The target is a PIN domain-containing protein from Sulfolobaceae.

Target sequence: MHIIFDTSGFLSGLQLSLDRVYTTQEVINEIKDKYSRFNLEIAISSGKVIIMKPSTRSVEKVTKVLNLTKERKLSNTDISVIALALDLQPSIVFTDDLSVQNILKQLGIQFSSVKINKKVEKSFKFKYVCVNCKREFNIDHGECPYCGGKVVKRRIME

Starting binder sequence: DEEEFDEEEKKEFEEFKKEFEKLIKELKKYFPNFPDSEDYKIFESYMNIFLKYGDDIEAFVVQKDSFFEMLESLKEILEKLKNQ

Predicted structure:
Amino acid sequence: MHIIFDTSGFLSGLQLSLDRVYTTQEVINEIKDKYSRFNLEIAISSGKVIIMKPSTRSVEKVTKVLNLTKERKLSNTDISVIALALDLQPSIVFTDDLSVQNILKQLGIQFSSVKINKKVEKSFKFKYVCVNCKREFNIDHGECPYCGGKVVKRRIME
Amino acid sequence: DEEEFDEEEKKEFEEFKKEFEKLIKELKKYFPNFPDSEDYKIFESYMNIFLKYGDDIEAFVVQKDSFFEMLESLKEILEKLKNQ
């Protein structure tokens, strides 16, 4: 199963929780803020994010479907993401854009919500905190994987 | 606009920079022997990322997991090269 991100996926940082994510150069070019860029550059260097060019055939197919459905204008970035998902089947696209989701549905391509996946990542009653570096974790590492300090359980604030 | 950073965060940042720079210096001693390796490509990429972001304490505090991931990856590469 190939996981494909649009821009919102990378702005959320979800790629850091996943083993491998595919995307297009058009998506990469849209990410401008310093922290999203930093996380993206590390993920590309480590092989977690793979940039691929969608085939001309898939781009043409997406464009044809758009013309037939009279959907709102999708950006070239949106088209590139959907086309890559066609090339990499079986695939799932992480997107909250309803127009993109409608086209994916018509093409029989799975999708998942970025917002929902981010909520699941944060839906703990408590967090584990390193007493030394003060990092917060969703699991009990026992010992901080970054600084070696003791990790303690703390109740989350409402 | 100056953000207030915890004294421990400032100390951790300075210690991270020193350790990363030391690691880069040590790795440079080994890589003339392995110029086309995948490990060299990772090292070069992380060195360039450090040059771009390595003096940014706000980036360090906000993205601490990512900074330490780079550090630990380079430590693993160095240990591998030392064992040949």
């Amino acid at each position: 199963m190939h996981i494909i991100f649009d821009t919102s996926g990378f702005l959320s940082g979800l790629q850091l929780s996943l083993d491998r994510v595919y995307t297009t150069q058009e998506v990469i070019n849209e990410i401008k803020d310093k922290y999203s860029r930093f996380n993206l550059e590390i993920a590309i260097s480590s092989g977690k994010v793979i940039i691929m060019k969608p085939s001309t055939r898939s781009v043409e197919k997406v464009t044809k479907v758009l013309n037939l459905t009279k959907e709102r204008k999708l950006s070239n970035t949106d088209i590139s993401v959907i086309a890559l998902a066609l090339d990499l089947q079986p695939s799932i696209v992480f997107t909250d854009d309803l127009s993109v989701q409608n086209i994916l549905k018509q093409l029989g391509i799975q999708f998942s919500s970025v917002k929902i996946n981010k909520k699941v990542e944060k839906s703990f009653k408590f967090k584990y905190v390193c007493v030394n570096c003060k990092r917060e974790f969703n699991i009990d590492h026992g010992e901080c994987p970054y600084c070696g300090g003791k990790v303690v359980k703390r109740r989350i604030m409402e | 606009d100056e953000e207030e950073f915890d004294e421990e965060e400032k100390k951790e940042f300075e210690e991270f920079k020193k350790e990363f720079e030391k690691l880069i210096k040590e790795l440079k001693k080994y890589f003339p022997n392995f110029p086309d390796s995948e490990d060299y490509k990772i090292f070069e990429s992380y060195m360039n990322i450090f040059l771009k972001y390595g003096d940014d304490i706000e980036a360090f505090v906000v993205q601490k997991d990512s900074f330490f991931e780079m550090l630990e990856s380079l430590k693993e590469i160095l240990e591998k090269l030392k064992n040949q």

Every structure and every effect on binding described here comes from computer prediction, not measurement.

The first trial, S45F/Y46M/Q63S/S66Y, is computed to be strongly unfavorable. In the starting binder, S45 and Y46 on helix 2 lie by target S45, while loop residue Q63 and S66 on helix 4 both touch target F38 and hydrogen-bond to target N39. The variant cannot be placed reliably on the target, and no single swap can be blamed. The starting design remains the incumbent, the best so far.

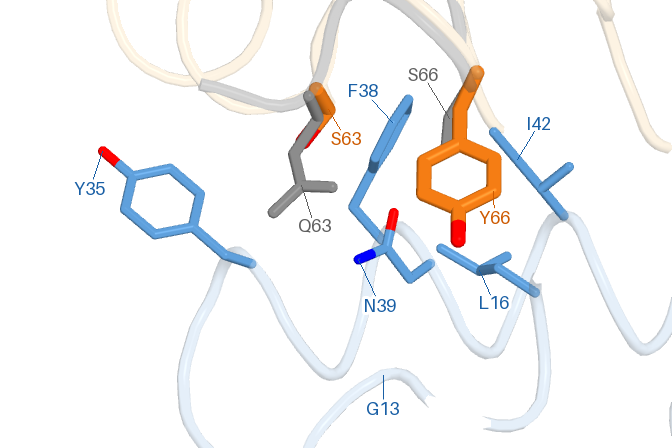
S66Y and Q63S overlaid on the earlier pose near target Y35, F38, N39 and I42, with old side chains gray, new ones orange and target residues blue. Each close-up shows one of several predicted models, with close polar atoms joined by dashes; the text follows the consensus of the predictions, so the two can differ.

Y53L/E58I, the second trial, is expected to hurt badly. Binder Y53, on helix 2, rests against target K34 and F38, and E58, on helix 3, hydrogen-bonds to target Y35. Leucine lacks the broad ring and isoleucine cannot make that bond. Either loss might matter, but the variant's position is too uncertain to tell.

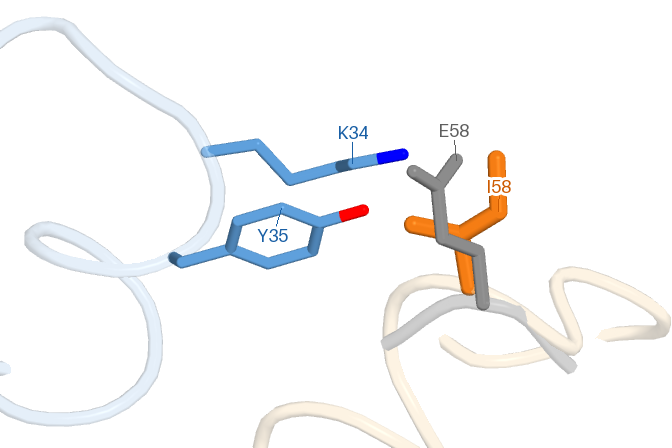
E58I overlaid on the earlier pose, beside target K34 and Y35.

Trial 3 pairs E12K/Y53F and is computed to be unfavorable. Binder E12, on helix 1, has no lasting contact with the target, and phenylalanine keeps the ring at 53, dropping only the hydroxyl. No dependable complex emerges, so the cause could be the missing hydroxyl, the charge reversal or both.

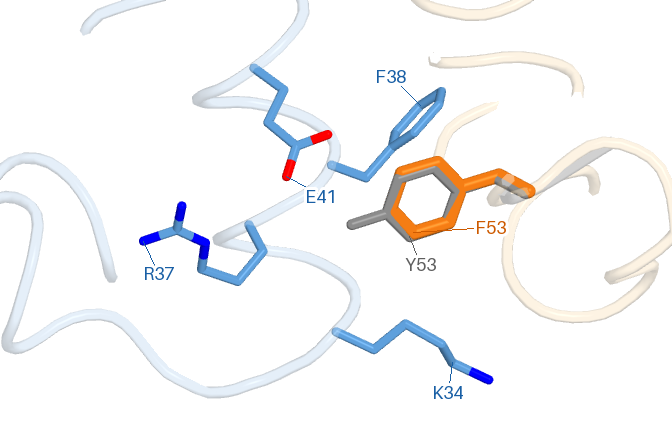
Y53F overlaid on the earlier pose, with target K34, R37, F38 and E41.

On its own in trial 4, Q63S is expected to hurt. The binder's glutamine lies along target Y35 and F38 and hydrogen-bonds to N39. Serine is polar too, but probably too short to do both jobs, and the variant finds no convincing placement.

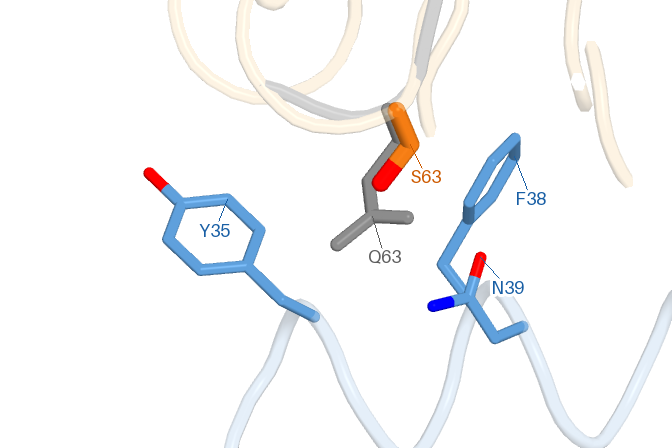
Q63S overlaid on the earlier pose, near target Y35, F38 and N39.

In trial 5, I49N is computed to be highly unfavorable. From helix 2, binder I49 nestles against target F38, E41 and I42. The new binding mode is unresolved, but a polar amide plausibly makes a poor partner for the greasy surface of F38 and I42.

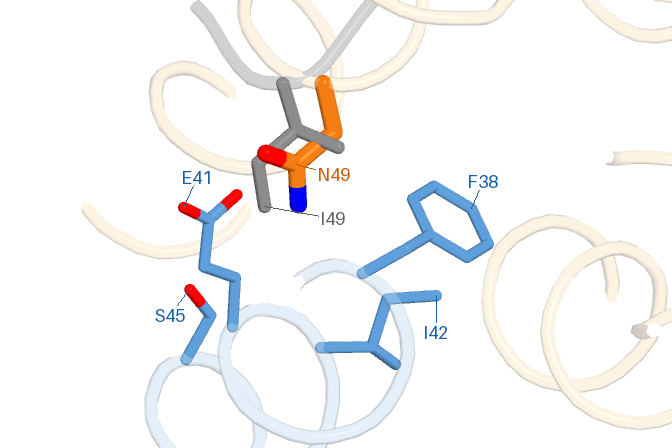
I49N with target F38, E41, I42 and S45.

Trial 6 brings I42L/V62F/S66G/S73T, which is expected to help. On helix 2, binder L42 settles against target S45, which isoleucine only grazed. F62, on helix 3, touches target Y35 more lightly than valine did. G66 gives up the serine's hydrogen bond to target N39 and merely brushes F38 and I42, while position 73 still makes no regular contact. These changes do not readily explain the gain, but the serine's bond is evidently dispensable in this combination. All four swaps enter the new incumbent.

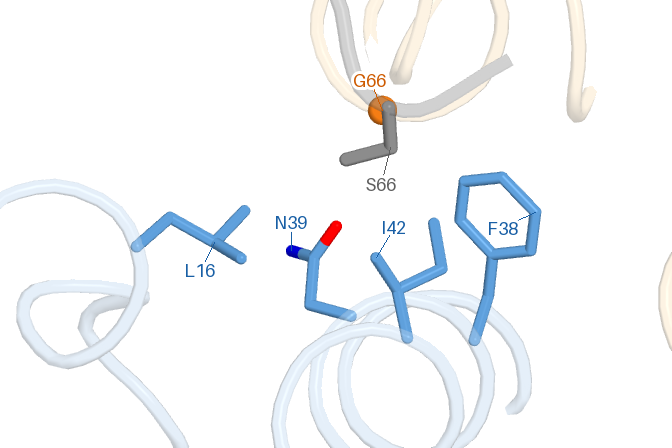
S66G with target L16, F38, N39 and I42.

E69F, in trial 7, is computed to be favorable. The glutamate on binder helix 4 formed a salt bridge with target K48. Phenylalanine instead lies against target L16, I42, K48 and N138, with a backbone hydrogen bond to N138. Elsewhere, binder L42 reaches target I139, Y46 hydrogen-bonds to the backbone of target I42, and T73 bonds to target N138. Covering nonpolar surface seems to be worth more here than an ion pair, and F69 is carried forward.

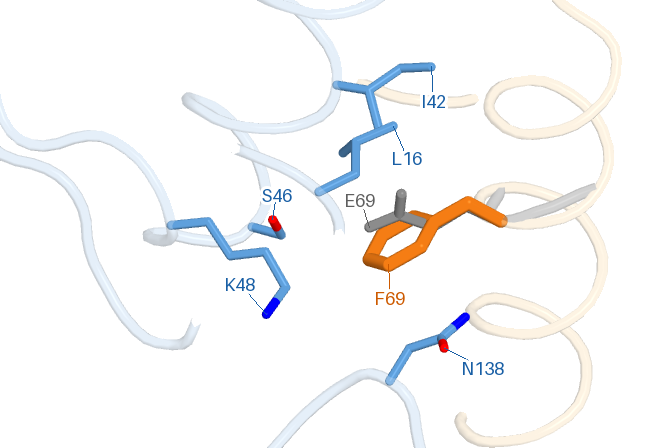
E69F with target L16, I42, S46, K48 and N138, the old binder overlaid on the new pose.

For trial 8, E79V, the computed effect is neutral. Further along binder helix 4, glutamate and valine both lean on target P145 and Y146, so this contact appears not to need a charge. The incumbent keeps E79.

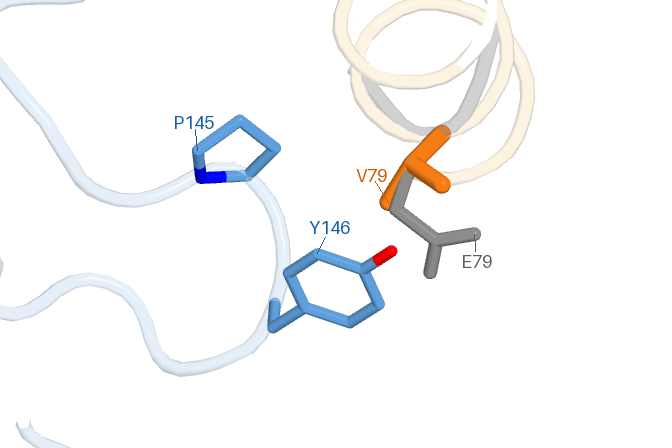
E79V beside target P145 and Y146.

Trial 9, L42F/F67M/E79L/K80E, is expected to hurt considerably. Binder F42 retains the leucine's contacts with target S45 and S46 but loses I139. M67 still meets target F38, though without an aromatic ring, and L79 stays by target P145 and Y146. E80 leaves target P145 and only skims H141. Binder Y46 also lets go of target I42 and hydrogen-bonds to S46 instead. Looser coverage of the target's nonpolar patch may contribute, though the swaps cannot be judged separately.

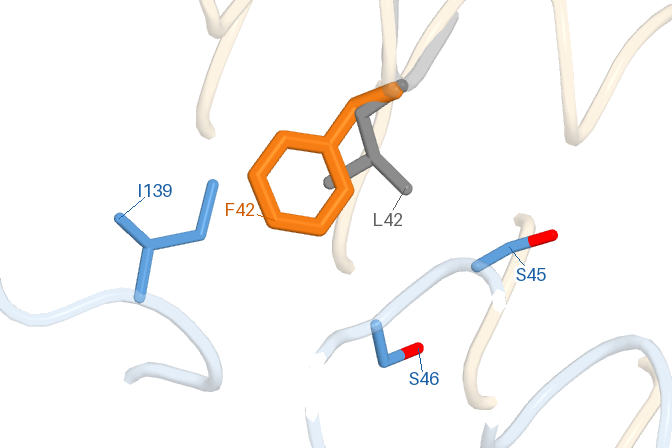
L42F with target S45, S46 and I139.

F62M is computed to make little difference in trial 10. In this incumbent, binder F62 rests on target Y35, and methionine does the same. A flexible hydrophobic chain apparently serves about as well as a ring, and F62 stays.

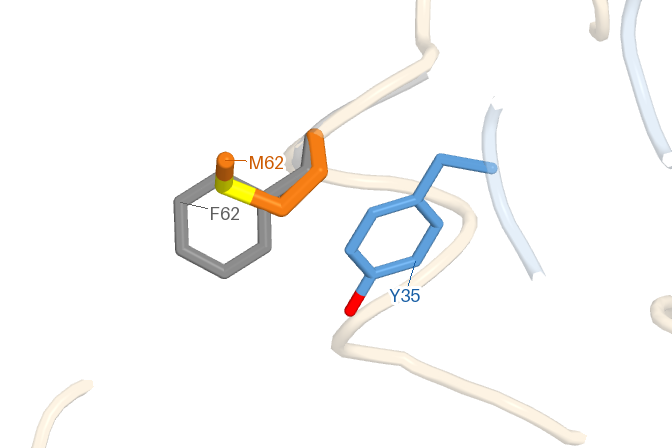
F62M beside target Y35.

Trial 11 combines Y53F/Q63N/E72T/E76D and is computed to be very unfavorable. Binder F53 keeps its contacts with target K34 and F38. N63 still hydrogen-bonds to target N39 but no longer reaches Y35, and T72 loses a faint touch on target N138. The biggest visible change is on helix 4, where binder E76 touched target F137, N138 and H141 and hydrogen-bonded to H141 and the backbone of N138 and I139. The shorter aspartate holds none of this, and the binder shifts. Lost reach at 63 and 76 is a reasonable, unproven explanation.

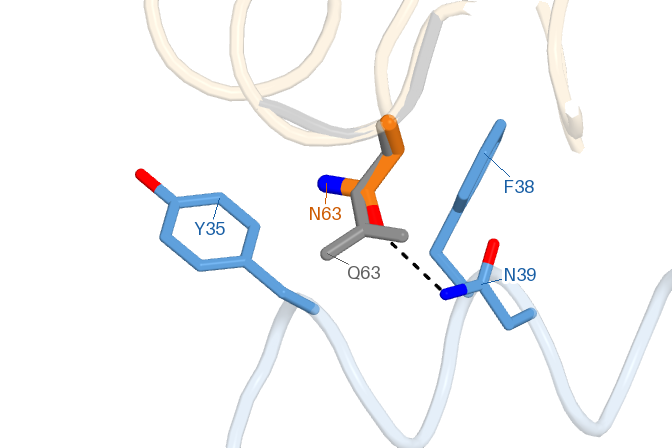
Q63N with target Y35, F38 and N39, the old binder overlaid on the new pose.

A large penalty is expected from I49R/E76T in trial 12. It puts a long, charged side chain where binder I49 met target F38 and I42, and removes the hydrogen-bonding carboxylate at 76. The complex cannot be modelled with any certainty. The result fits a need for a hydrophobic residue at 49, as I49N suggested, but E76T could share the blame.

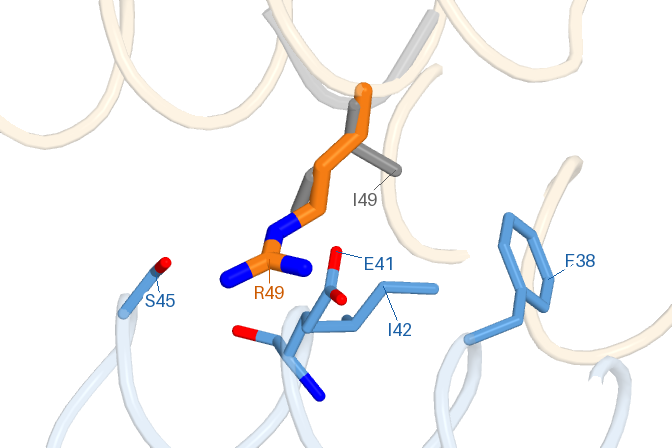
I49R overlaid on the earlier pose, with target F38, E41, I42 and S45.

Trial 13 is the single swap Q63F, and it is expected to hurt severely. The ring touches target Y35, F38 and N39 but cannot hydrogen-bond to N39. The binder moves: F62 meets target Y128, L42 loses target S46 and I139, and F69 loses its backbone bond to target N138. Together with the serine and asparagine variants, this suggests that position 63 needs both glutamine's length and its polar tip.

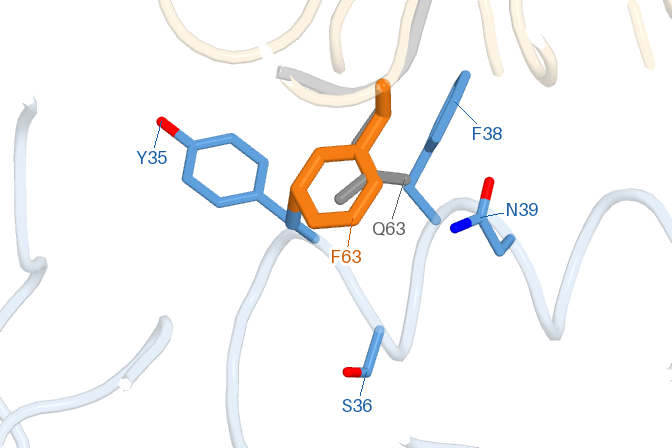
Q63F with target Y35, S36, F38 and N39, the old binder overlaid on the new pose.

In trial 14, Y46F/A59V is computed to be favorable. Binder F46 stays against target I42 and S45, without the tyrosine's hydrogen bond to the I42 backbone. On helix 3, A59 touched only target Y35, whereas valine also reaches K34 and F38. As the pose adjusts, binder Y53 gains a hydrogen bond to target E41 and Q63 gains one to the backbone of target Y35, while L42 and F69 part from target I139 and N138. A snugger fit around Y35 and F38 may outweigh those losses, although neither swap is tested alone. The pair joins the incumbent.

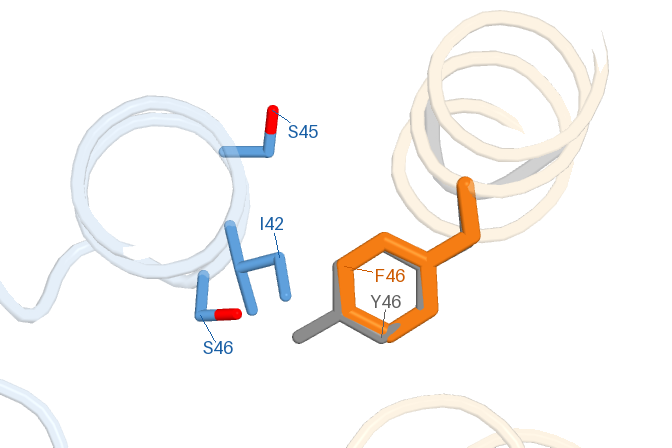
Y46F with target I42, S45 and S46, the old binder overlaid on the new pose.

D6W/S45T/Y53I/F62M, trial 15, is expected to hurt. Binder W6, in a loop, makes no persistent contact, T45 sits closer against target S45, and M62 keeps target Y35 while trading R155 for V152. I53 still touches target F38 but loses E41 and its hydrogen bond. The binder shifts, gaining contacts through E4 and F5 but breaking the salt bridge from E58 to target K34. Since F62M was neutral in an earlier setting, Y53I is a likelier suspect, though it is not isolated.

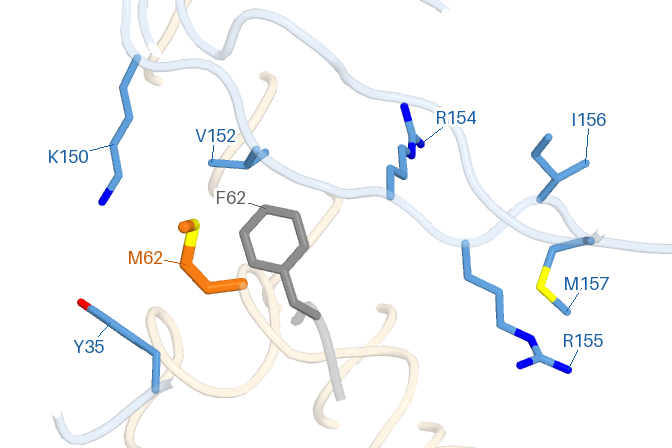
F62M with target Y35, V152, R155 and neighboring residues.

Trial 16, D56N, is computed to be unfavorable. This binder loop aspartate forms a salt bridge with target K34. Asparagine, similar in size but uncharged, hardly meets the lysine, and a new contact between binder F62 and target K153 does not compensate. The negative charge appears to be what counts.

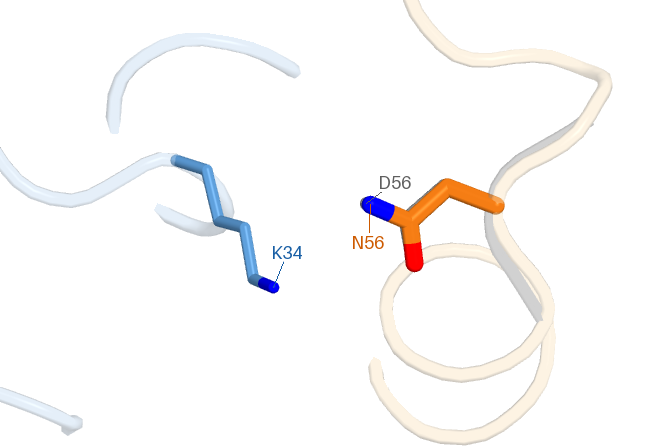
D56N beside target K34, the old binder overlaid on the new pose.

With S37T in trial 17, no real change is expected. Neither serine nor threonine in this binder loop stays in touch with the target. Binder F46 loses its contact with target S45, at no evident cost, and the incumbent stands.

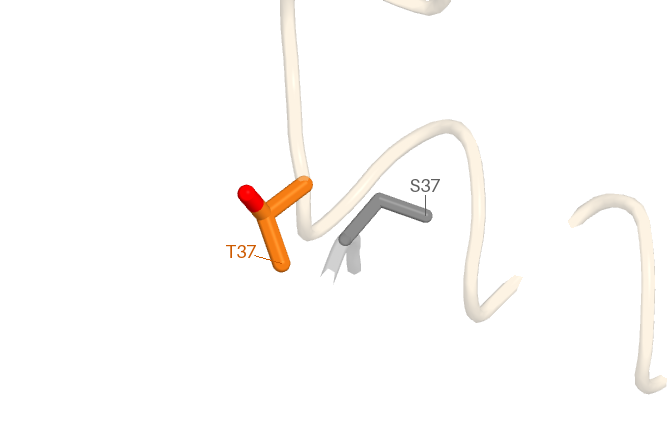
S37T, with no target residue close enough to be drawn.

The best design is the incumbent from trial 14, which carries I42L/Y46F/A59V/V62F/S66G/E69F/S73T. It is predicted to bind far better than the start, with a confidently modelled interface.

Final binder sequence: DEEEFDEEEKKEFEEFKKEFEKLIKELKKYFPNFPDSEDYKLFESFMNIFLKYGDDIEVFVFQKDGFFFMLETLKEILEKLKNQ

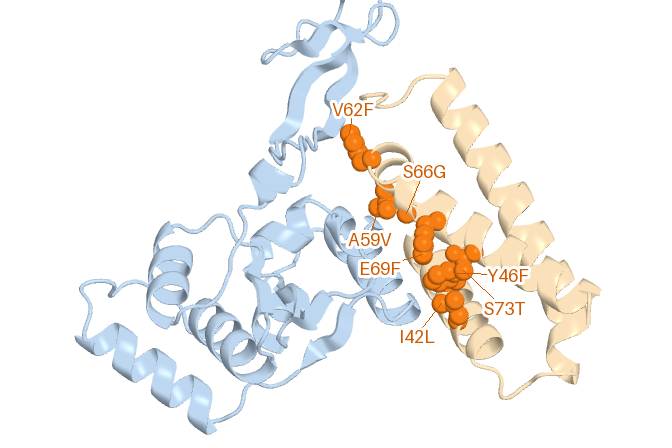
The final complex, with the target pale blue, the binder pale orange and side chains that differ from the start as orange spheres.

The predictions favor a binder that covers the helical target surface around Y35, F38 and I42 with hydrophobic side chains. Binder I49, F67 and M70 gather on F38, with I49 and M70 also reaching I42. F46 and F69 add rings beside I42, and V59 fits against K34, Y35 and F38. Single swaps give the clearest support to isoleucine over asparagine at 49 and phenylalanine over glutamate at 69. Position 62 accepts phenylalanine or methionine against target Y35.

Around that core, the predictions favor specific polar partners: glutamine at 63 for target N39 and the Y35 backbone, and a negative charge at 56 for target K34. In the final model, binder E58 also engages target K34 and Y35, while K52 and Y53 engage target E41. Every variant that replaces Y53 fares worse, though always alongside other swaps.

The changes to avoid are a polar residue at 49, a shorter or aromatic one at 63, and loss of the charge at 56. Conserving every polar contact is unnecessary, since the design improves in prediction while shedding those made by the original side chains at 46, 66 and 69.